The target is a lytic transglycosylase domain-containing protein from Mesorhizobium sp.

Target sequence: MLISSSLCLLLCAGCTTTQPPKVVVKYVTVERHIPASLIRPPPPGWSKPGGPEITADFIERGDVNETALRVCTAQIRKIAEWDRQ

Starting minibinder: NSEEEIISKLFEEIEKEIYSLYEEFKEKIGKTDDDDEKYELTLKIGEELRDLIKDFAKEVDKSPEKSSEKNIENFQILYRLRSDFVTELFLLN

Predicted complex (target, then binder):
């Protein structure tokens, strides 16, 4: 009878636990958006029905396609720079 | 050479027009805050410069010397100007 009472008191003393403060982590989403100018299509490539026919067509195709490539390359580089921020 | 002088004067007029169009569109793009309008203006100048150079090509094509080394160099210069201006305006947006 006394042993049962003492064991009960010891168990009751063990019920007082210090719980850590409850930390509620609140995530604040920070969304980064690529500048609109970097994701728009570059200028269109050269096209002509039937393909190039005269010397001027071949020159035009070269420079128009080079322009599109220059813009596309620069857009990709700027996206890479934006991503490293 | 009279033909060479006519073509040279036409080249200078086309070059001057290219610079004039560039300045006009750069000003228009700089005055708008609408990103979609900026993009459309940049596409539009690219086509207008291309059309202007094609009109020059039509006049040169009437010449028996149309594929001369000088005329090829003139086209390369004009299309390089287009390339530089279009690229710059796309990347300013």

All structures and shifts in binding here are computed, and none has been confirmed by measurement.

## Round 1

The starting binder, our first template, takes aspartate 84 to tryptophan, phenylalanine 90 to isoleucine and leucine 91 to phenylalanine. The old residues meet target Arg70, the Pro42/Pro43/Val71 patch and Ala74/Lys78, respectively. How would you describe the predicted impact on binding?

Negative, most likely. The variant cannot be placed reliably, so the cause is unclear, though Asp84's salt bridge is necessarily forfeited.

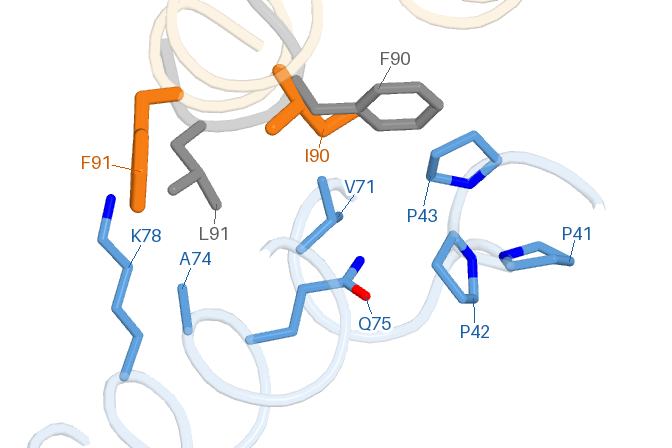
Ile90 and Phe91, overlaid on the earlier pose near target Pro42, Val71 and Ala74, with old side chains gray, new ones orange and target residues blue. Here and below, any dashes link polar atoms that lie close in one sampled model; the text counts only contacts that most of the models share.

## Round 2

Threonine 87, resting against target Arg70 and Val71, goes to valine. Is predicted binding up, down or flat?

Up, making this the template. Val87 keeps the Arg70 contact, while binder Tyr79 trades its hydrogen bond to target Glu60 for contact with Ile59. A methyl probably suits Arg70's hydrocarbon stem better than a hydroxyl.

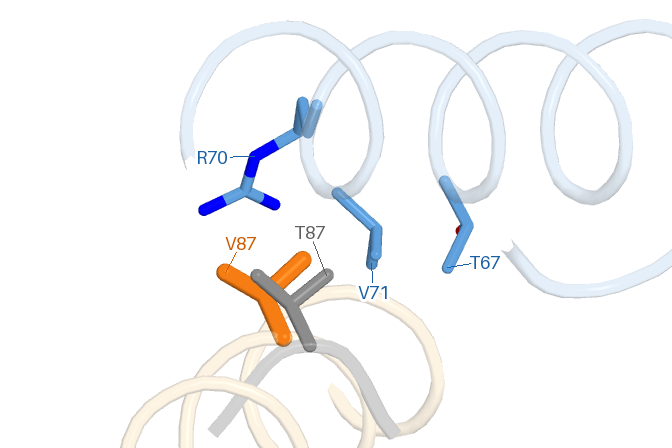
Threonine 87 to valine, beside target Thr67, Arg70 and Val71.

## Round 3

The changes are aspartate 35 to tryptophan, lysine 54 to histidine, phenylalanine 90 to tyrosine and asparagine 93 to threonine. The originals touch target Arg40, Glu60, Pro43/Val71 and, faintly, Ser37. Is computed binding increased, decreased or unchanged?

Decreased. Trp35 and Thr93 engage Arg40, but binder positions 36 and 54 lose their salt bridges, which may outweigh that.

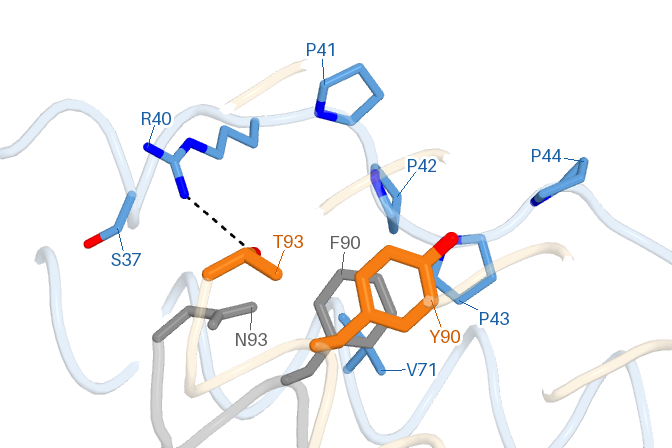
Tyr90 and Thr93 near target Arg40, Pro42 and Pro43.

## Round 4

Serine 83, hydrogen-bonded to target Thr67 and Arg70, goes to valine. Is this worth synthesizing for tighter binding?

No, it is predicted to bind far worse. Val83 lies against Glu66 and Arg70 without those bonds, and binder Asp36 and Tyr39 lose contacts too. A branched hydrophobe seems ill suited to this polar patch.

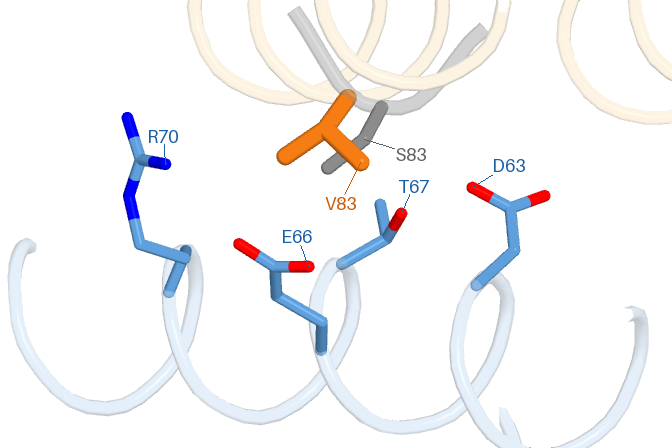
Serine 83 to valine, among target Glu66, Thr67 and Arg70.

## Round 5

Take leucine 43 to methionine, glutamine 76 to methionine and phenylalanine 90 to tryptophan. Leu43 grazes target Pro43/Pro44, Gln76 has no lasting partner, and Phe90 covers Pro43/Val71. What impact is expected?

Negative, most likely. Met43 settles against target Pro43 and Trp90 adds Pro42, while binder Leu91 leaves Ala74. These contacts do not clearly explain the decline.

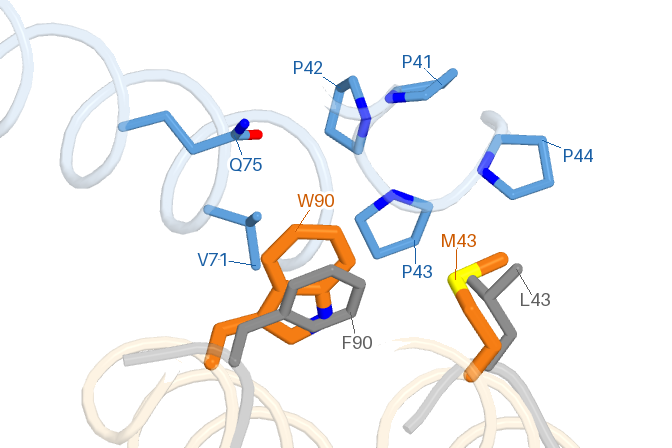
Trp90 and Met43 near target Pro42, Pro43 and Val71.

## Round 6

Try glycine 30 to lysine, serine 67 to asparagine, serine 83 to asparagine and phenylalanine 90 to tryptophan. Gly30 is unengaged; the others touch target Thr55 (lightly), Thr67/Arg70 and Pro43/Val71. Does modelled binding rise, fall or stay flat?

It stays about flat. Asn67 hydrogen-bonds to Thr55 and Asn83 extends its bonding to Asp63 and Glu66, perhaps only replacing bonds to water.

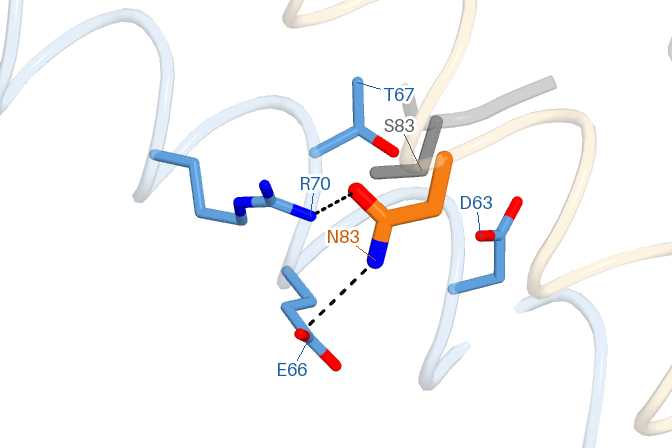
Serine 83 to asparagine, among target Asp63, Glu66, Thr67 and Arg70.

## Round 7

Next come aspartate 61 to glutamate, glutamate 65 to aspartate, phenylalanine 75 to leucine and phenylalanine 90 to tryptophan. The acids lack regular partners; Phe75 meets target Ile59, and Phe90 meets Pro43/Val71. How would you classify predicted binding?

Increased, and all four changes enter the template. Glu61 reaches target Ile54, Leu75 spans Ala56 and Ile59, and Trp90 adds Pro42. Broader nonpolar contact may help, though no single change can take the credit.

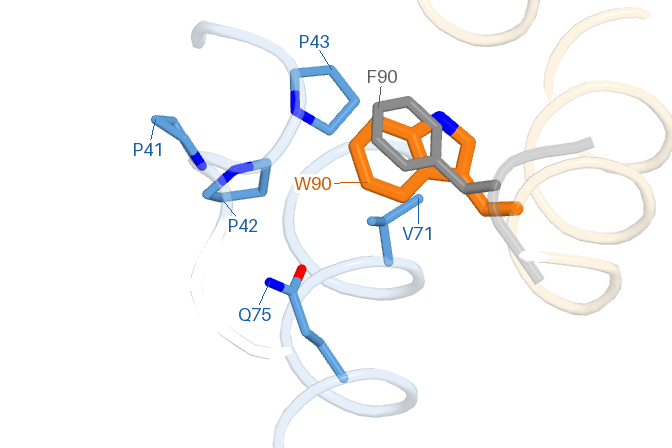
Phenylalanine 90 to tryptophan, by target Pro42, Pro43 and Val71.

## Round 8

Consider tyrosine 39 to aspartate, tyrosine 79 to lysine, arginine 82 to phenylalanine and tryptophan 90 to tyrosine. The originals contact target Arg40/Pro41, Ile59/Glu60/Asp63, Asp63 and the proline patch. Does this merit synthesis?

No, predicted binding is much weaker. Asp39 pairs with Arg40 and Lys79 with Asp63, but the binder shifts. New salt bridges apparently cannot replace the tyrosines' broad surfaces.

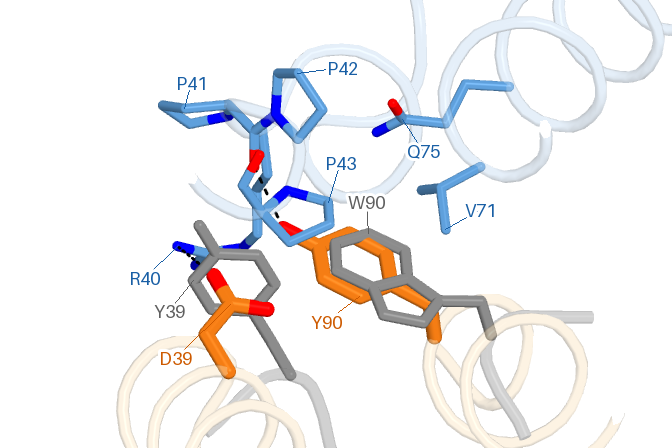
Tyr90 and Asp39 near target Arg40, Pro41 and Pro42.

## Round 9

Change aspartate 36 to serine, arginine 50 to leucine and arginine 82 to serine. These form salt bridges with target Arg40, Glu60 and Asp63. What is the likely impact?

Strongly negative, by prediction. The serines find no partner, and Leu50 touches Glu60 and Val64 without a charge. Losing these ion pairs together is the probable cause.

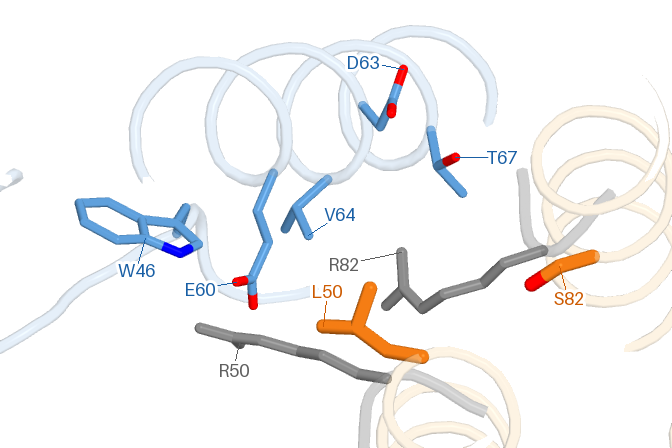
Leu50 and Ser82 near target Glu60, Asp63 and Val64.

## Round 10

Now take lysine 54 to histidine, isoleucine 72 to threonine and tryptophan 90 to tyrosine, altering contacts with target Glu60, Thr55 and the proline patch. Up, down or flat in the model?

Down. Tyr90 hydrogen-bonds to Pro41's backbone, but His54 drops the salt bridge and Thr72 only skims the target. Those losses may dominate.

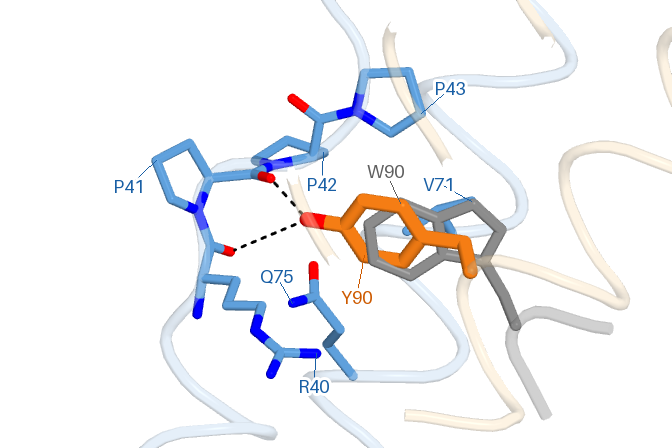
Tryptophan 90 to tyrosine, by target Pro41, Pro42, Pro43 and Val71.

## Round 11

This round makes leucine 43 to lysine, glutamate 61 to isoleucine, arginine 82 to methionine and serine 83 to asparagine. The originals engage target Pro43, Ile54, Asp63 and Thr67/Arg70. Is computed binding increased, decreased or unchanged?

Greatly decreased. Lys43 leaves the proline, Met82 cannot pair with Asp63, and binder Arg50 loses its bridge to Glu60. The losses plausibly add up.

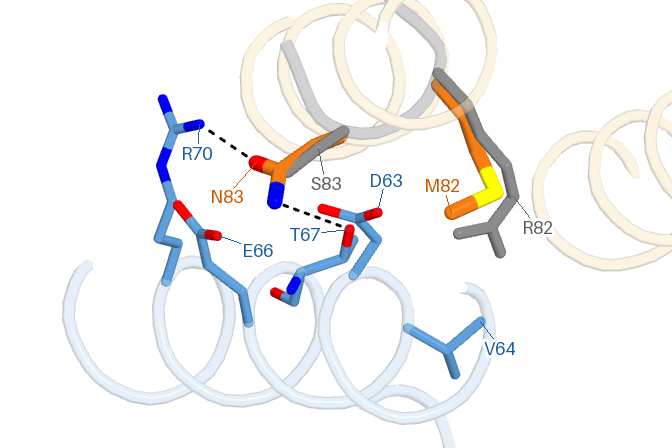
Asn83 and Met82 near target Asp63, Thr67 and Arg70.

## Round 12

Serine 67, a loop residue without a dependable partner, goes to aspartate. Is it worth making?

Probably not; predicted binding looks unchanged. Asp67 hydrogen-bonds to target Thr55, but an exposed bond may add little.

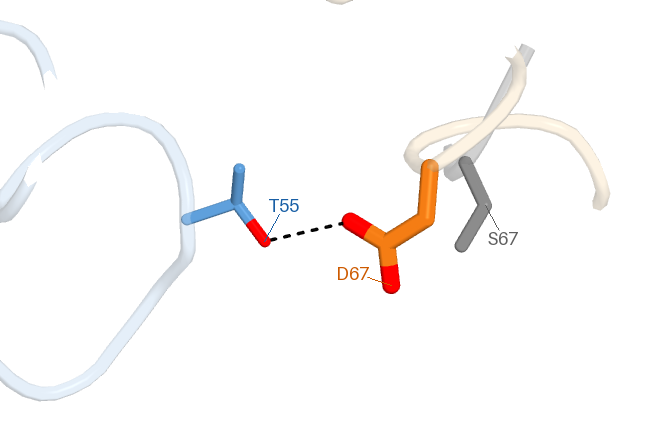
Serine 67 to aspartate, beside target Thr55.

## Round 13

Tyrosine 39 goes to tryptophan. The tyrosine lies along target Arg40 and Pro41, hydrogen-bonding to the latter's backbone. How should binding respond?

Negatively, the prediction says. Trp39 touches Arg40 and Pro43 without that bond, and binder Trp90 loses Pro42 and Pro43. The larger ring probably crowds its neighbour.

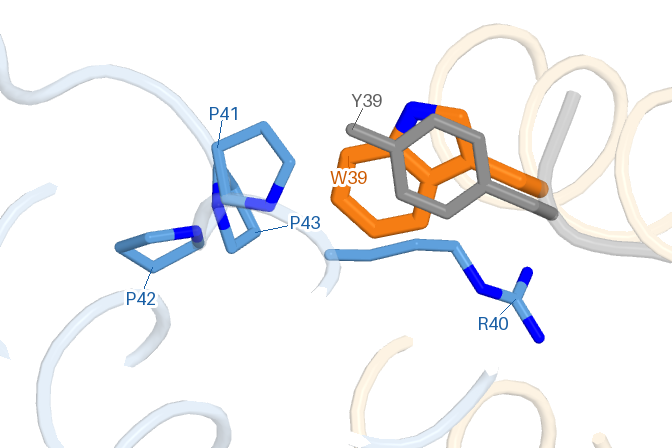
Tyrosine 39 to tryptophan, along target Arg40 to Pro43.

## Round 14

Take leucine 43 to methionine, arginine 82 to tyrosine and serine 83 to arginine. The originals contact target Pro43, pair with Asp63 and hydrogen-bond to Thr67/Arg70, respectively. Which way does predicted binding move?

Up, and all three join the template. Arg83 takes over the Asp63 salt bridge despite the like charge of nearby Arg70, Tyr82 covers Val64, and Met43 brushes the prolines. Relocating the charge may free position 82 for nonpolar contact.

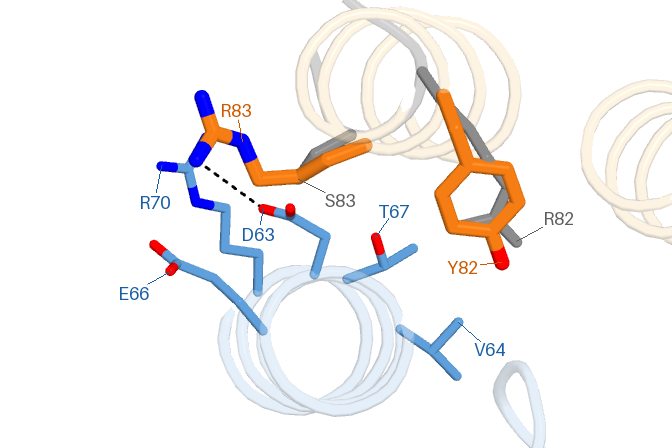
Arg83 and Tyr82 among target Asp63, Val64, Glu66 and Arg70.

## Round 15

Try methionine 43 to isoleucine, alanine 57 to lysine, glutamine 76 to glutamate and arginine 83 to isoleucine. The first two graze target Pro43/Pro44 and Ala56; Gln76 touches Ile59, and Arg83 pairs with Asp63. How would you classify modelled binding?

Sharply decreased. Lys57 pairs with target Asp57 and Glu60, but Ile83 gives up the Asp63 bridge, and binder Leu75 and Tyr79 leave Ile59. As in round 4, a branched hydrophobe at 83 is a suspect.

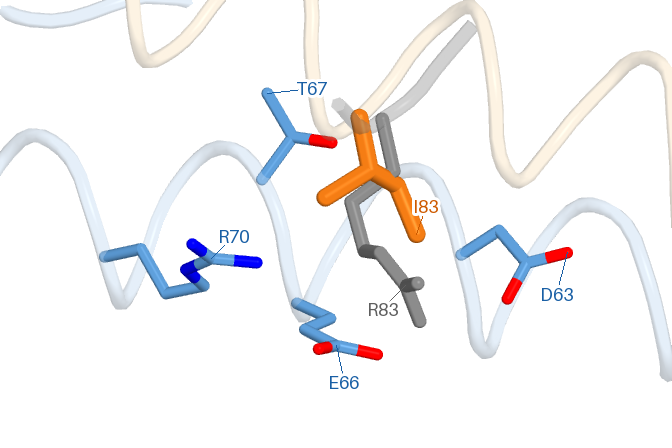
Arginine 83 to isoleucine, among target Asp63, Glu66 and Arg70.

## Round 16

Change aspartate 51 to alanine, serine 63 to threonine and glutamine 76 to methionine. Only Gln76 holds a target contact, with Ile59. Would synthesis pay off?

Probably not; computed binding hardly moves. Met76 keeps that contact and the others remain unengaged, suggesting tolerant positions.

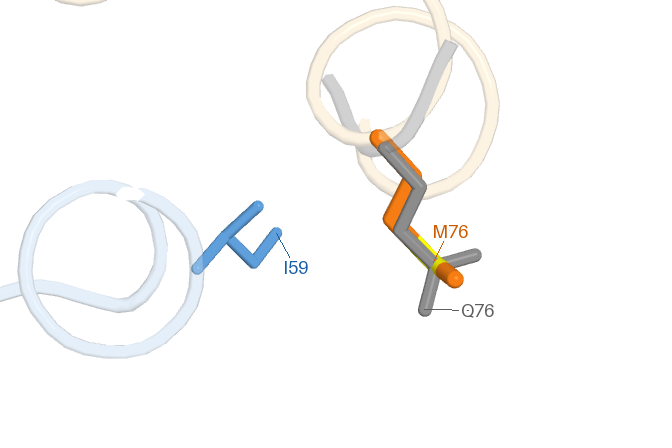
Glutamine 76 to methionine, beside target Ile59.

## Round 17

Threonine 42, which has no consistent target contact, goes to valine. What impact is predicted?

Negligible, most likely. Val42 also stays clear of the target, presumably leaving little to gain.

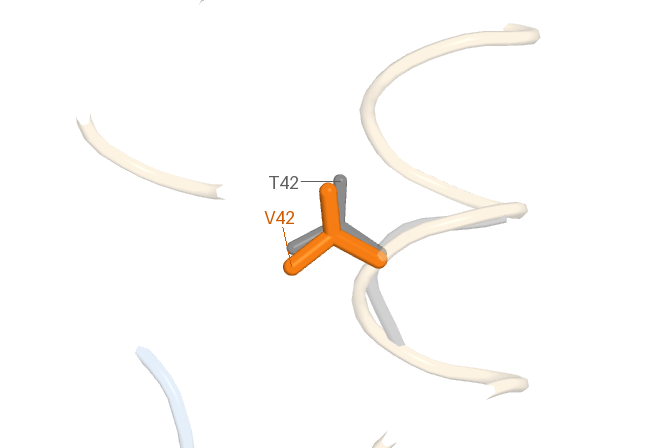
Threonine 42 to valine, with no target residue close enough to draw.

## Round 18

The changes are serine 67 to aspartate, isoleucine 72 to valine and glutamine 76 to methionine. Ser67 is unengaged, Ile72 skims target Thr55/Ile59, and Gln76 meets Ile59. Is expected binding up, down or flat?

Flat. Asp67 bonds to Thr55, while Val72 and Met76 reproduce the old contacts, probably leaving the fit much the same.

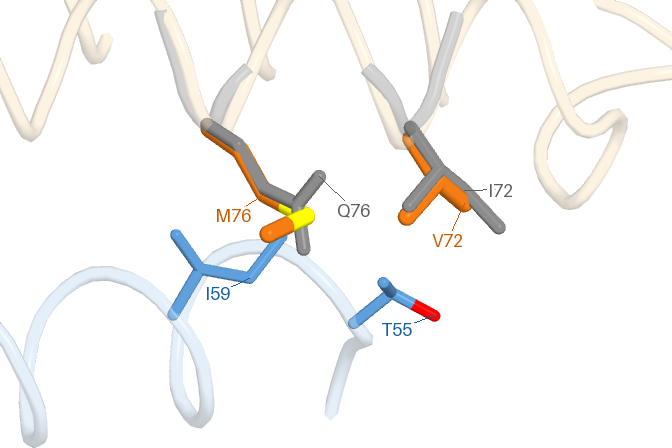
Met76 and Val72 near target Thr55 and Ile59.

## What the target wants

The best design is the round 14 template, which also carries the changes from rounds 2 and 7. Its interface is confidently modelled, and it is predicted to bind far better than the start.

Final sequence: NSEEEIISKLFEEIEKEIYSLYEEFKEKIGKTDDDDEKYELTMKIGEELRDLIKDFAKEVEKSPDKSSEKNIENLQILYRLYRDFVVELWLLN

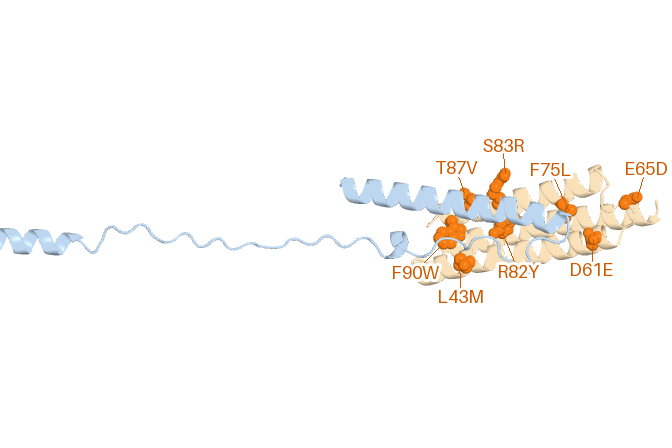
The final complex, with the target pale blue, the binder pale orange and side chains that differ from the start as orange spheres.

The predictions favor rings against the target's proline-rich loop: tyrosine at binder position 39, bonded to Pro41's backbone, and tryptophan at 90, over Pro42, Pro43 and Val71. Along the target's helix, they favor Leu75 and Tyr79 around Ile59, Tyr82 on Val64, and Val86 and Val87 by Thr67. Of the improvements, only Val87 was tested alone.

They also favor complementary charges: binder Asp36, Arg50, Arg83 and Asp84 opposite target Arg40, Glu60, Asp63 and Arg70.

The predictions argue against replacing Tyr39, placing branched hydrophobes at 83 or removing several salt bridges together. Tyrosine at 90 appears only in weaker-predicted combinations, while the changes tried at 42, 51, 63 and 67 offer little.